Mutations in a nanobody against a STAS/SEC14 domain-containing protein

The nanobody covered a largely hydrophobic helical patch on a STAS/SEC14 domain-containing protein from Sphingomonas chungangi, along with an acidic loop near the target's N-terminus and part of its proline-rich tail. All structures and binding outcomes here were computed, and experiments might give different answers.

Target sequence: MIERVWDEETGIIYVSGLGEWTQADVDDHYSALRRMIGDLRREGKPIRVLSDISQATRQGYAREEHILTQMRRTFRAGDRVAMVTAGASDKAYVRSIVTGLDIAVFASKLPAEMWLLLDEVGAPPPSP

Starting nanobody: QVQLVESGGGLVQAGGTLKLSCAASGSISSALAMAWYRQAPGKQRELVASISRDGRTDYADSVKGRFTISKDNAENTLYLRMNSLKPEDTAVYYCKAVRKEDGRIRYYWGQGTQVTVSS

In silico complex, binder last:
Amino acid sequence: MIERVWDEETGIIYVSGLGEWTQADVDDHYSALRRMIGDLRREGKPIRVLSDISQATRQGYAREEHILTQMRRTFRAGDRVAMVTAGASDKAYVRSIVTGLDIAVFASKLPAEMWLLLDEVGAPPPSP
Amino acid sequence: QVQLVESGGGLVQAGGTLKLSCAASGSISSALAMAWYRQAPGKQRELVASISRDGRTDYADSVKGRFTISKDNAENTLYLRMNSLKPEDTAVYYCKAVRKEDGRIRYYWGQGTQVTVSS
């Protein structure tokens, strides 16, 4: 099961992926996510996504390659995407898979949320 | 508009303790997040500690167990208590707040306070 919720308060799209996914689960998710992102871009809003996969199983190579293809079709330069894994071992595995994408991988949810909230794209640092 | 002003920096010997304060001109209880950053000479600014609106905290690995972030909503003040200070903690420390105002996410920075740790 994959769910997605827009949180207007934080400006984050929260994605929750549980267990093992069919190809239909993945396709339905990315179709809906692209619609949400499209709406936000038309409103001039930045794209921030937290994808919590800490309770997902490993999906297998064919499914993972399909997911990577969907990510490439969905996210653009300037989007901030964080993936949350169950721990350090899964973090390393997921990072190796997404190496060619501008995606940050975390072993827990709070650091991912803070990374999405705190970083202001394009803002210069304050003068000393 | 919210203004942030840091204080409490100074010169301290290695192993010492400092407490930084960040006074806000407006309510901090509604901020989505607040954080401390630091910037050493010639280096990029780095996140040191953060606190969410509901009080959950996170720390950079380099300061975990030595530094404590906290806030006092009644005093509109963010704190950073720094124990077991090392020379590599020498930096300008900046306060940051993230607030939703009029449907937009806004970022506020303080001007910074110098911390110098001598060996």
């Amino acid at each position: 099961m994959i769910e997605r919720v827009w949180d207007e308060e934080t400006g984050i799209i929260y994605v929750s992926g549980l267990g093992e996914w069919t190809q239909a689960d993945v396709d339905d998710h990315y179709s809906a996510l692209r619609r949400m992102i499209g709406d936000l871009r038309r409103e001039g809003k930045p794209i921030r996504v937290l994808s919590d996969i800490s309770q997902a199983t490993r999906q297998g190579y064919a499914r993972e390659e399909h997911i990577l293809t969907q990510m490439r079709r969905t996210f653009r330069a300037g989007d901030r995407v964080a993936m949350v894994t169950a721990g350090a071992s899964d973090k390393a595995y997921v990072r190796s898979i997404v190496t060619g994408l501008d995606i940050a991988v975390f072993a827990s949810k709070l650091p991912a949320e803070m990374w999405l909230l705190l970083d202001e794209v394009g803002a210069p640092p304050p003068s000393p | 508009q919210v203004q942030l002003v840091e204080s409490g920096g100074g010169l301290v010997q290695a192993g010492g303790t400092l407490k930084l304060s960040c006074a806000a001109s407006g309510s901090i209880s509604s901020a989505l997040a607040m954080a401390w950053y630091r910037q050493a000479p010639g280096k990029q600014r780095e996140l040191v500690a953060s606190i969410s609106r509901d009080g959950r905290t996170d720390y950079a690995d380099s300061v975990k167990g030595r530094f404590t972030i906290s806030k006092d909503n009644a005093e509109n003040t963010l704190y950073l208590r720094m124990n077991s200070l090392k020379p590599e903690d020498t930096a300008v420390y900046y306060c940051k707040a993230v607030r939703k105002e009029d449907g937009r996410i806004r970022y506020y920075w303080g001007q910074g306070t110098q911390v110098t740790v001598s060996s």

Residues are numbered sequentially along each chain, without an antibody numbering scheme.

1. With valine in place of the nanobody's Asp58, in CDR2, the first candidate scored above the starting design and became the running best. Both side chains lay against target Leu110 and Pro111, a nonpolar surface that probably suited valine better than a carboxylate. Nearby, nanobody Ser52 took over from Ala33 and Ser50 in touching target Met114.

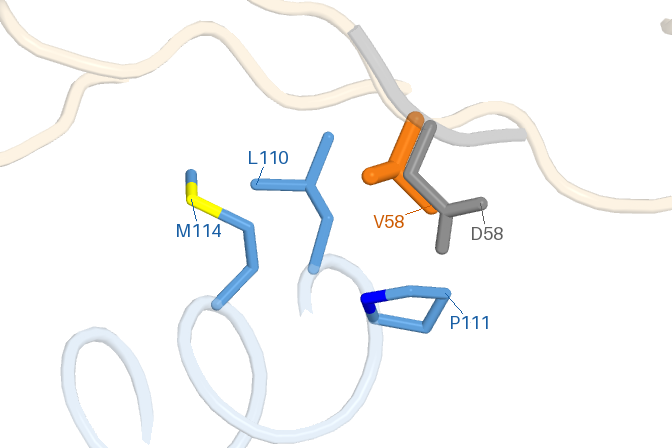
Valine in place of nanobody Asp58 beside target Leu110, Pro111 and Met114, with the old side chain gray, the new one orange and target residues blue. Only one of the repeated predictions is pictured each time, with dashes for its possible hydrogen bonds; a bond that most other predictions lack is treated as absent in the text.

2. Threonine in place of Ala35, in CDR1, scored far below the running best. The alanine had rested against target Leu118, and the candidate could not be placed reliably on the target. A larger, branched side chain may simply not have fitted.

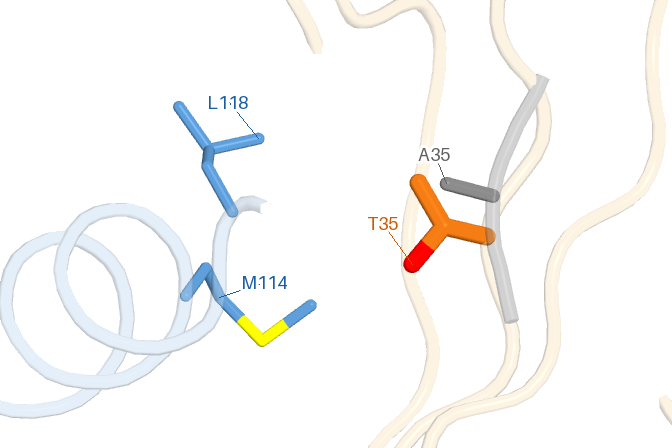
Threonine in place of nanobody Ala35, with target Met114 and Leu118.

3. This candidate combined phenylalanine in place of Leu32 in CDR1 with tyrosine in place of Arg56 and threonine in place of Val58 in CDR2. It scored far below the running best. The original residues had touched target Leu117, Leu110 and Pro111, but no dependable binding geometry emerged to show which mutation was responsible.

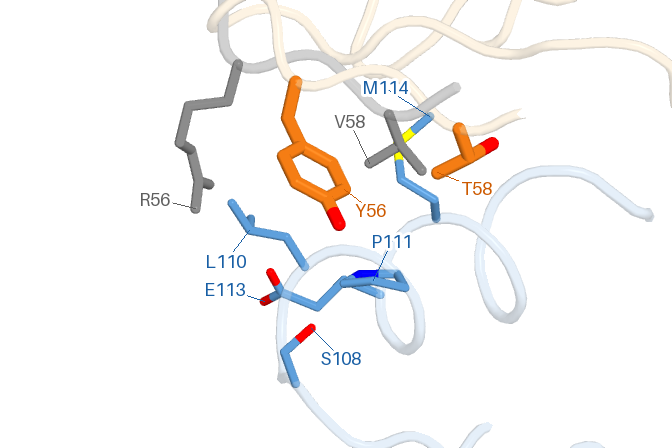
Tyrosine in place of nanobody Arg56 and threonine in place of Val58, near target Leu110, Pro111 and Glu113.

4. Three CDR3 mutations came together: glutamine in place of Arg104, tyrosine in place of Ile105 and histidine in place of Tyr107. The candidate scored above the running best, and all three were carried forward. Where isoleucine had only grazed the acidic loop, Tyr105 hydrogen-bonded to the backbone of target Glu8 and lay against Thr10, Gly11 and Pro46. His107 kept contact with target Leu118 and Glu120 but lost the hydrogen bond to Arg48, while position 104 had no consistent partner either way. The new tyrosine was a plausible source of the gain, though it was never tested alone.

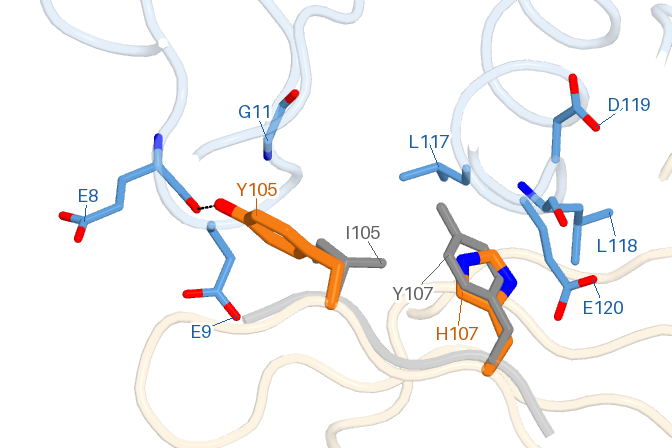
Histidine in place of nanobody Tyr107 and tyrosine in place of Ile105, with target Glu8, Gly11, Leu118 and Glu120.

5. Asparagine in place of Leu32, with glutamate in place of Gly103 and leucine in place of Tyr105 in CDR3, scored far below the running best. Asn32 traded packing against target Glu9 and Leu117 for a hydrogen bond to the Glu9 backbone. Glu103 brought a negative charge close to target Glu8, and Leu105 lost the tyrosine's hydrogen bond and most of its packing. Any of these could have hurt.

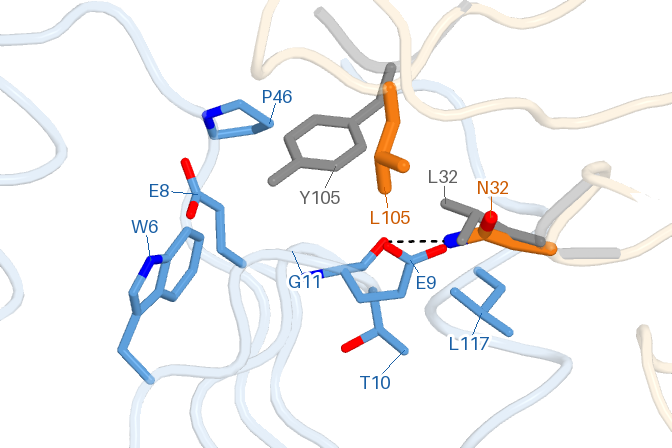
Leucine in place of nanobody Tyr105 and asparagine in place of Leu32, with target Glu8 through Gly11 and Leu117.

6. Valine in place of Ala33, in CDR1, scored about level with the running best and was not kept. Both residues contacted target Leu117 and Leu118, so the extra bulk apparently fitted without adding anything useful.

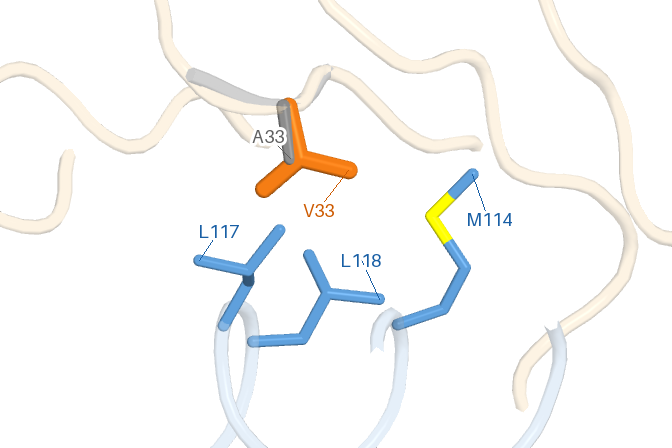
Valine in place of nanobody Ala33, beside target Met114, Leu117 and Leu118.

7. With leucine in place of Gly103, the candidate roughly matched the running best, which stayed. The glycine's backbone hydrogen bond to target Lys45 disappeared, and leucine only brushed Lys45 and Glu8. Nanobody Lys100 also exchanged its polar bonds to Glu8 for packing. None of these bonds seemed indispensable.

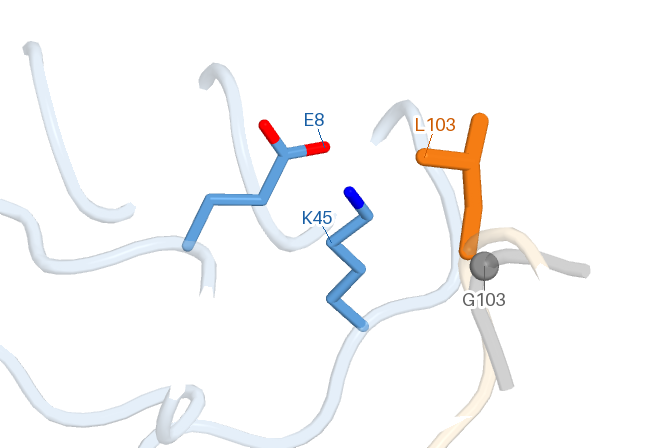
Leucine in place of nanobody Gly103, near target Glu8 and Lys45.

8. Isoleucine in place of Ser52, in CDR2, scored below the running best. It reached target Leu110 as well as the serine's partner, Met114. However, nanobody Arg56 and Lys100 lost their salt bridges to target Glu113 and Glu8, and His107 slipped off Leu118. The added bulk may have shifted how the nanobody sat.

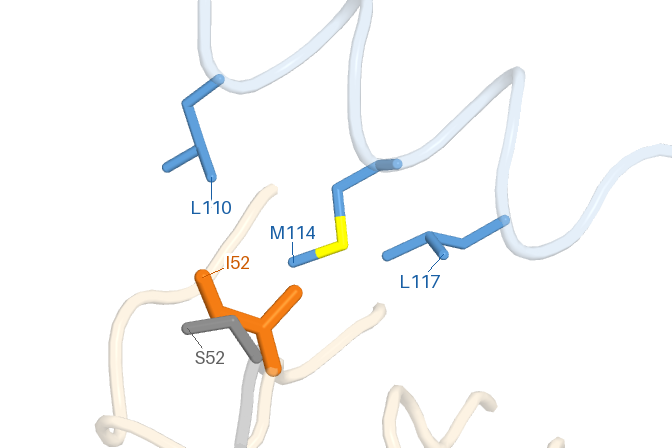
Isoleucine in place of nanobody Ser52, with target Leu110, Met114 and Leu117.

9. Threonine in place of Leu32, on its own, scored far below the running best. Leucine had spanned target Glu9 and Leu117, whereas the shorter, more polar threonine reached only Leu117. Nanobody Ser52, Gly103 and His107 also lost contacts, suggesting that a leucine bridging loop and helix steadied the whole interface.

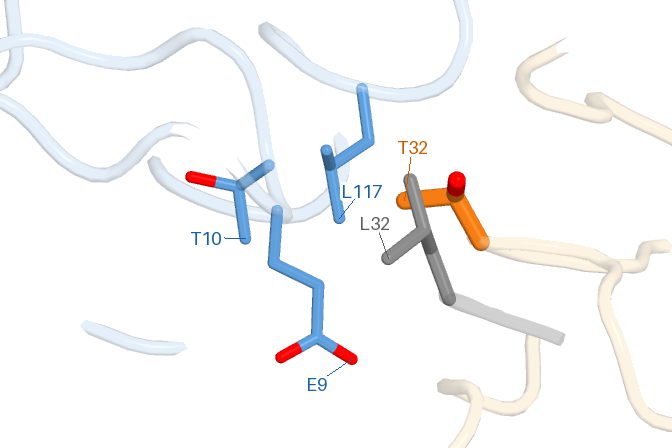
Threonine in place of nanobody Leu32, with target Glu9, Thr10 and Leu117.

10. With glycine in place of Arg56, the candidate scored above the running best and replaced it. Arginine had leaned on target Leu110 and formed a salt bridge with Glu113, while glycine hardly touched Leu110. Nanobody Lys100 gained packing against target Glu8, but the contacts did not really explain the result. Glycine may have eased the CDR2 turn.

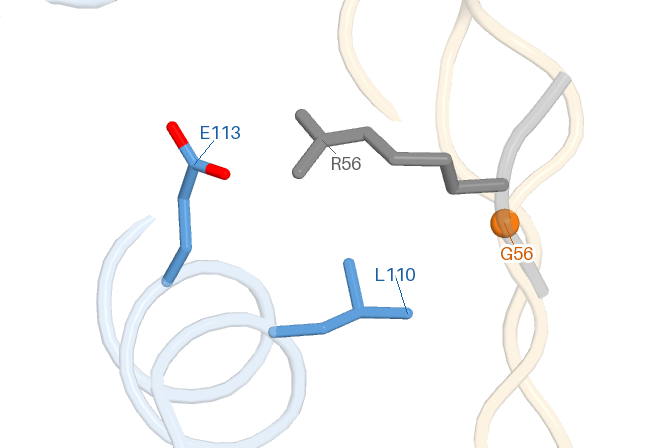
Glycine in place of nanobody Arg56, near target Leu110 and Glu113.

11. Tyrosine in place of Ser50 in CDR2, leucine in place of Val58 and tyrosine in place of Gly103 together scored far below the running best. Tyr50 pressed against target Leu110, Met114 and Leu118, where serine had made only glancing contact, and nanobody Ala35 and Leu47 lost their hold on Leu118. Leu58 kept valine's partners, and Tyr103 found no stable one. Crowding at position 50 was a reasonable but unconfirmed explanation.

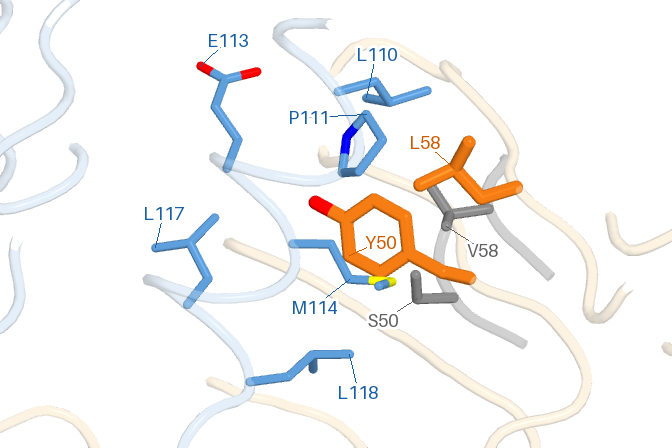
Leucine in place of nanobody Val58 and tyrosine in place of Ser50, with target Leu110, Pro111, Met114 and Leu118.

12. Leucine in place of Val58 was next paired with arginine in place of Lys100 and glutamate in place of Arg106, both in CDR3. The candidate scored about the same as the running best and was set aside. Leu58 again covered target Leu110, Pro111 and Met114, and position 106 remained without a regular partner. Arg100 retained the salt bridge to target Glu8 and reached Trp6 and Gly11, but approached the positively charged Lys45. Gains and losses may have cancelled.

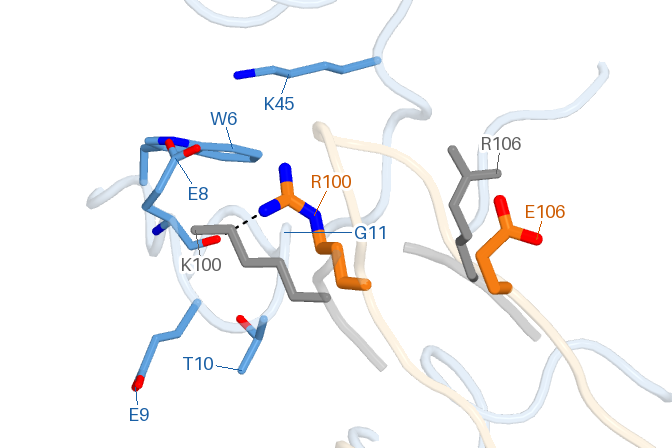
Arginine in place of nanobody Lys100 and glutamate in place of Arg106, with target Trp6, Glu8, Gly11 and Lys45.

13. A candidate with tyrosine in place of Ser52, alanine in place of Val58 and leucine in place of Tyr105 scored far below the running best. The original residues had engaged both the target's helix around Met114 and its loop around Glu8. No convincing complex was predicted, so the three effects could not be separated.

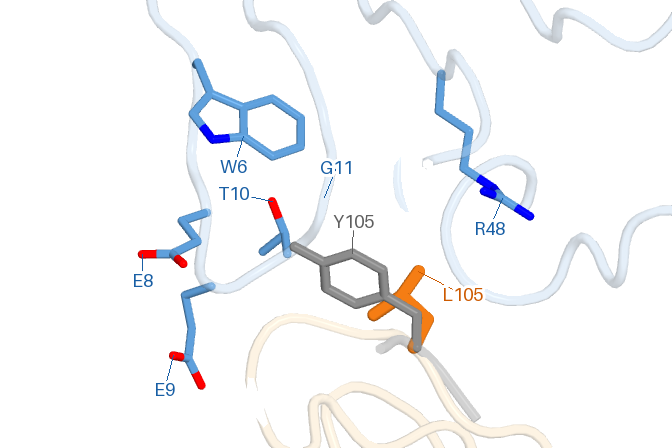
Leucine in place of nanobody Tyr105, overlaid on the earlier design's pose near target Glu8 through Gly11.

14. Isoleucine in place of Ser52, now with Gly56 present, scored below the running best. As before, it added contact with target Leu110 while nanobody Lys100 lost its salt bridge to target Glu8. The earlier penalty therefore seemed not to have depended on Arg56.

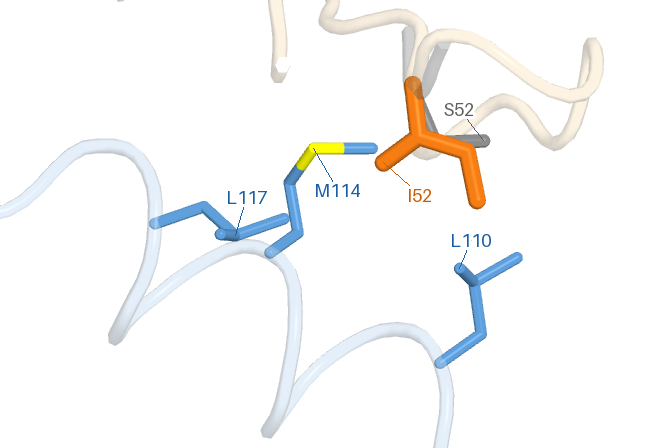
Isoleucine in place of nanobody Ser52, beside target Leu110, Met114 and Leu117.

15. Valine in place of Leu32, aspartate in place of Gly56 and isoleucine in place of Tyr105 gave a candidate that scored far below the running best. Asp56 touched target Leu110, but Val32 and Ile105 merely skimmed the target, and the tyrosine's hydrogen bond was gone. Nanobody Arg53 also lost its salt bridge to target Glu9. A looser grip on the acidic loop probably contributed.

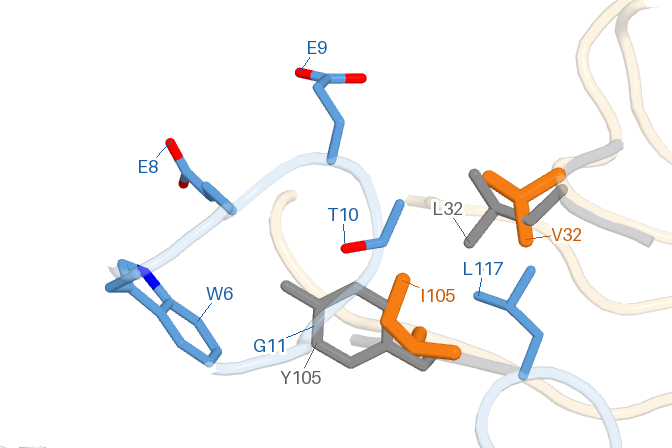
Isoleucine in place of nanobody Tyr105 and valine in place of Leu32, with target Glu8 through Gly11 and Leu117.

16. Aspartate in place of Arg53, in CDR2, scored far below the running best. Arginine had lain along target Glu9 and formed a salt bridge with it, and the candidate found no well-defined position on the target. Reversing the charge likely turned attraction into repulsion.

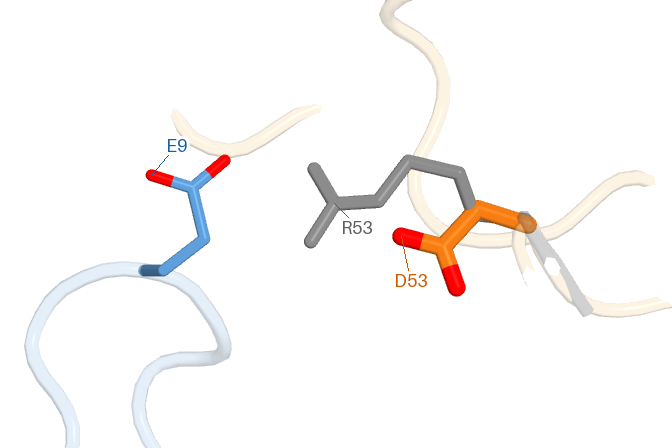
Aspartate in place of nanobody Arg53, overlaid on the earlier design's pose beside target Glu9.

The best design overall was candidate 10, carrying Gly56, Val58, Gln104, Tyr105 and His107. It scored far above the starting nanobody, and its interface was predicted with confidence.

Final nanobody: QVQLVESGGGLVQAGGTLKLSCAASGSISSALAMAWYRQAPGKQRELVASISRDGGTVYADSVKGRFTISKDNAENTLYLRMNSLKPEDTAVYYCKAVRKEDGQYRHYWGQGTQVTVSS

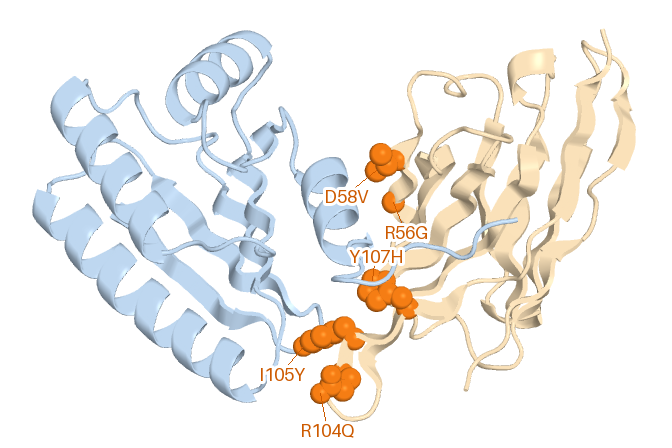
The whole final complex, with the target pale blue, the nanobody pale orange and side chains that differ from the start as orange spheres.

On the target's helical patch, the predictions favored close packing without crowding. Nanobody Ala33, Ala35, Leu47 and Val98 surrounded target Leu118, and Lys96 hydrogen-bonded to its backbone. Position 58 suited a nonpolar residue over target Leu110, Pro111 and Met114, with small residues preferred at nanobody positions 35 and 52 and glycine at 56. Nanobody His107 and the framework's Arg45 and Trp109 covered the target's tail.

At the acidic loop, the predictions favored positive charge, with nanobody Arg53 facing target Glu9 and lysine or arginine at 100 facing Glu8. They also favored leucine at nanobody position 32 to link loop and helix and, less certainly, tyrosine at 105 to lie along the loop and bond to its backbone. They argued against acidic residues facing that loop, shorter side chains at 32, and extra bulk at 35, 52 and probably 50, even where it added contacts.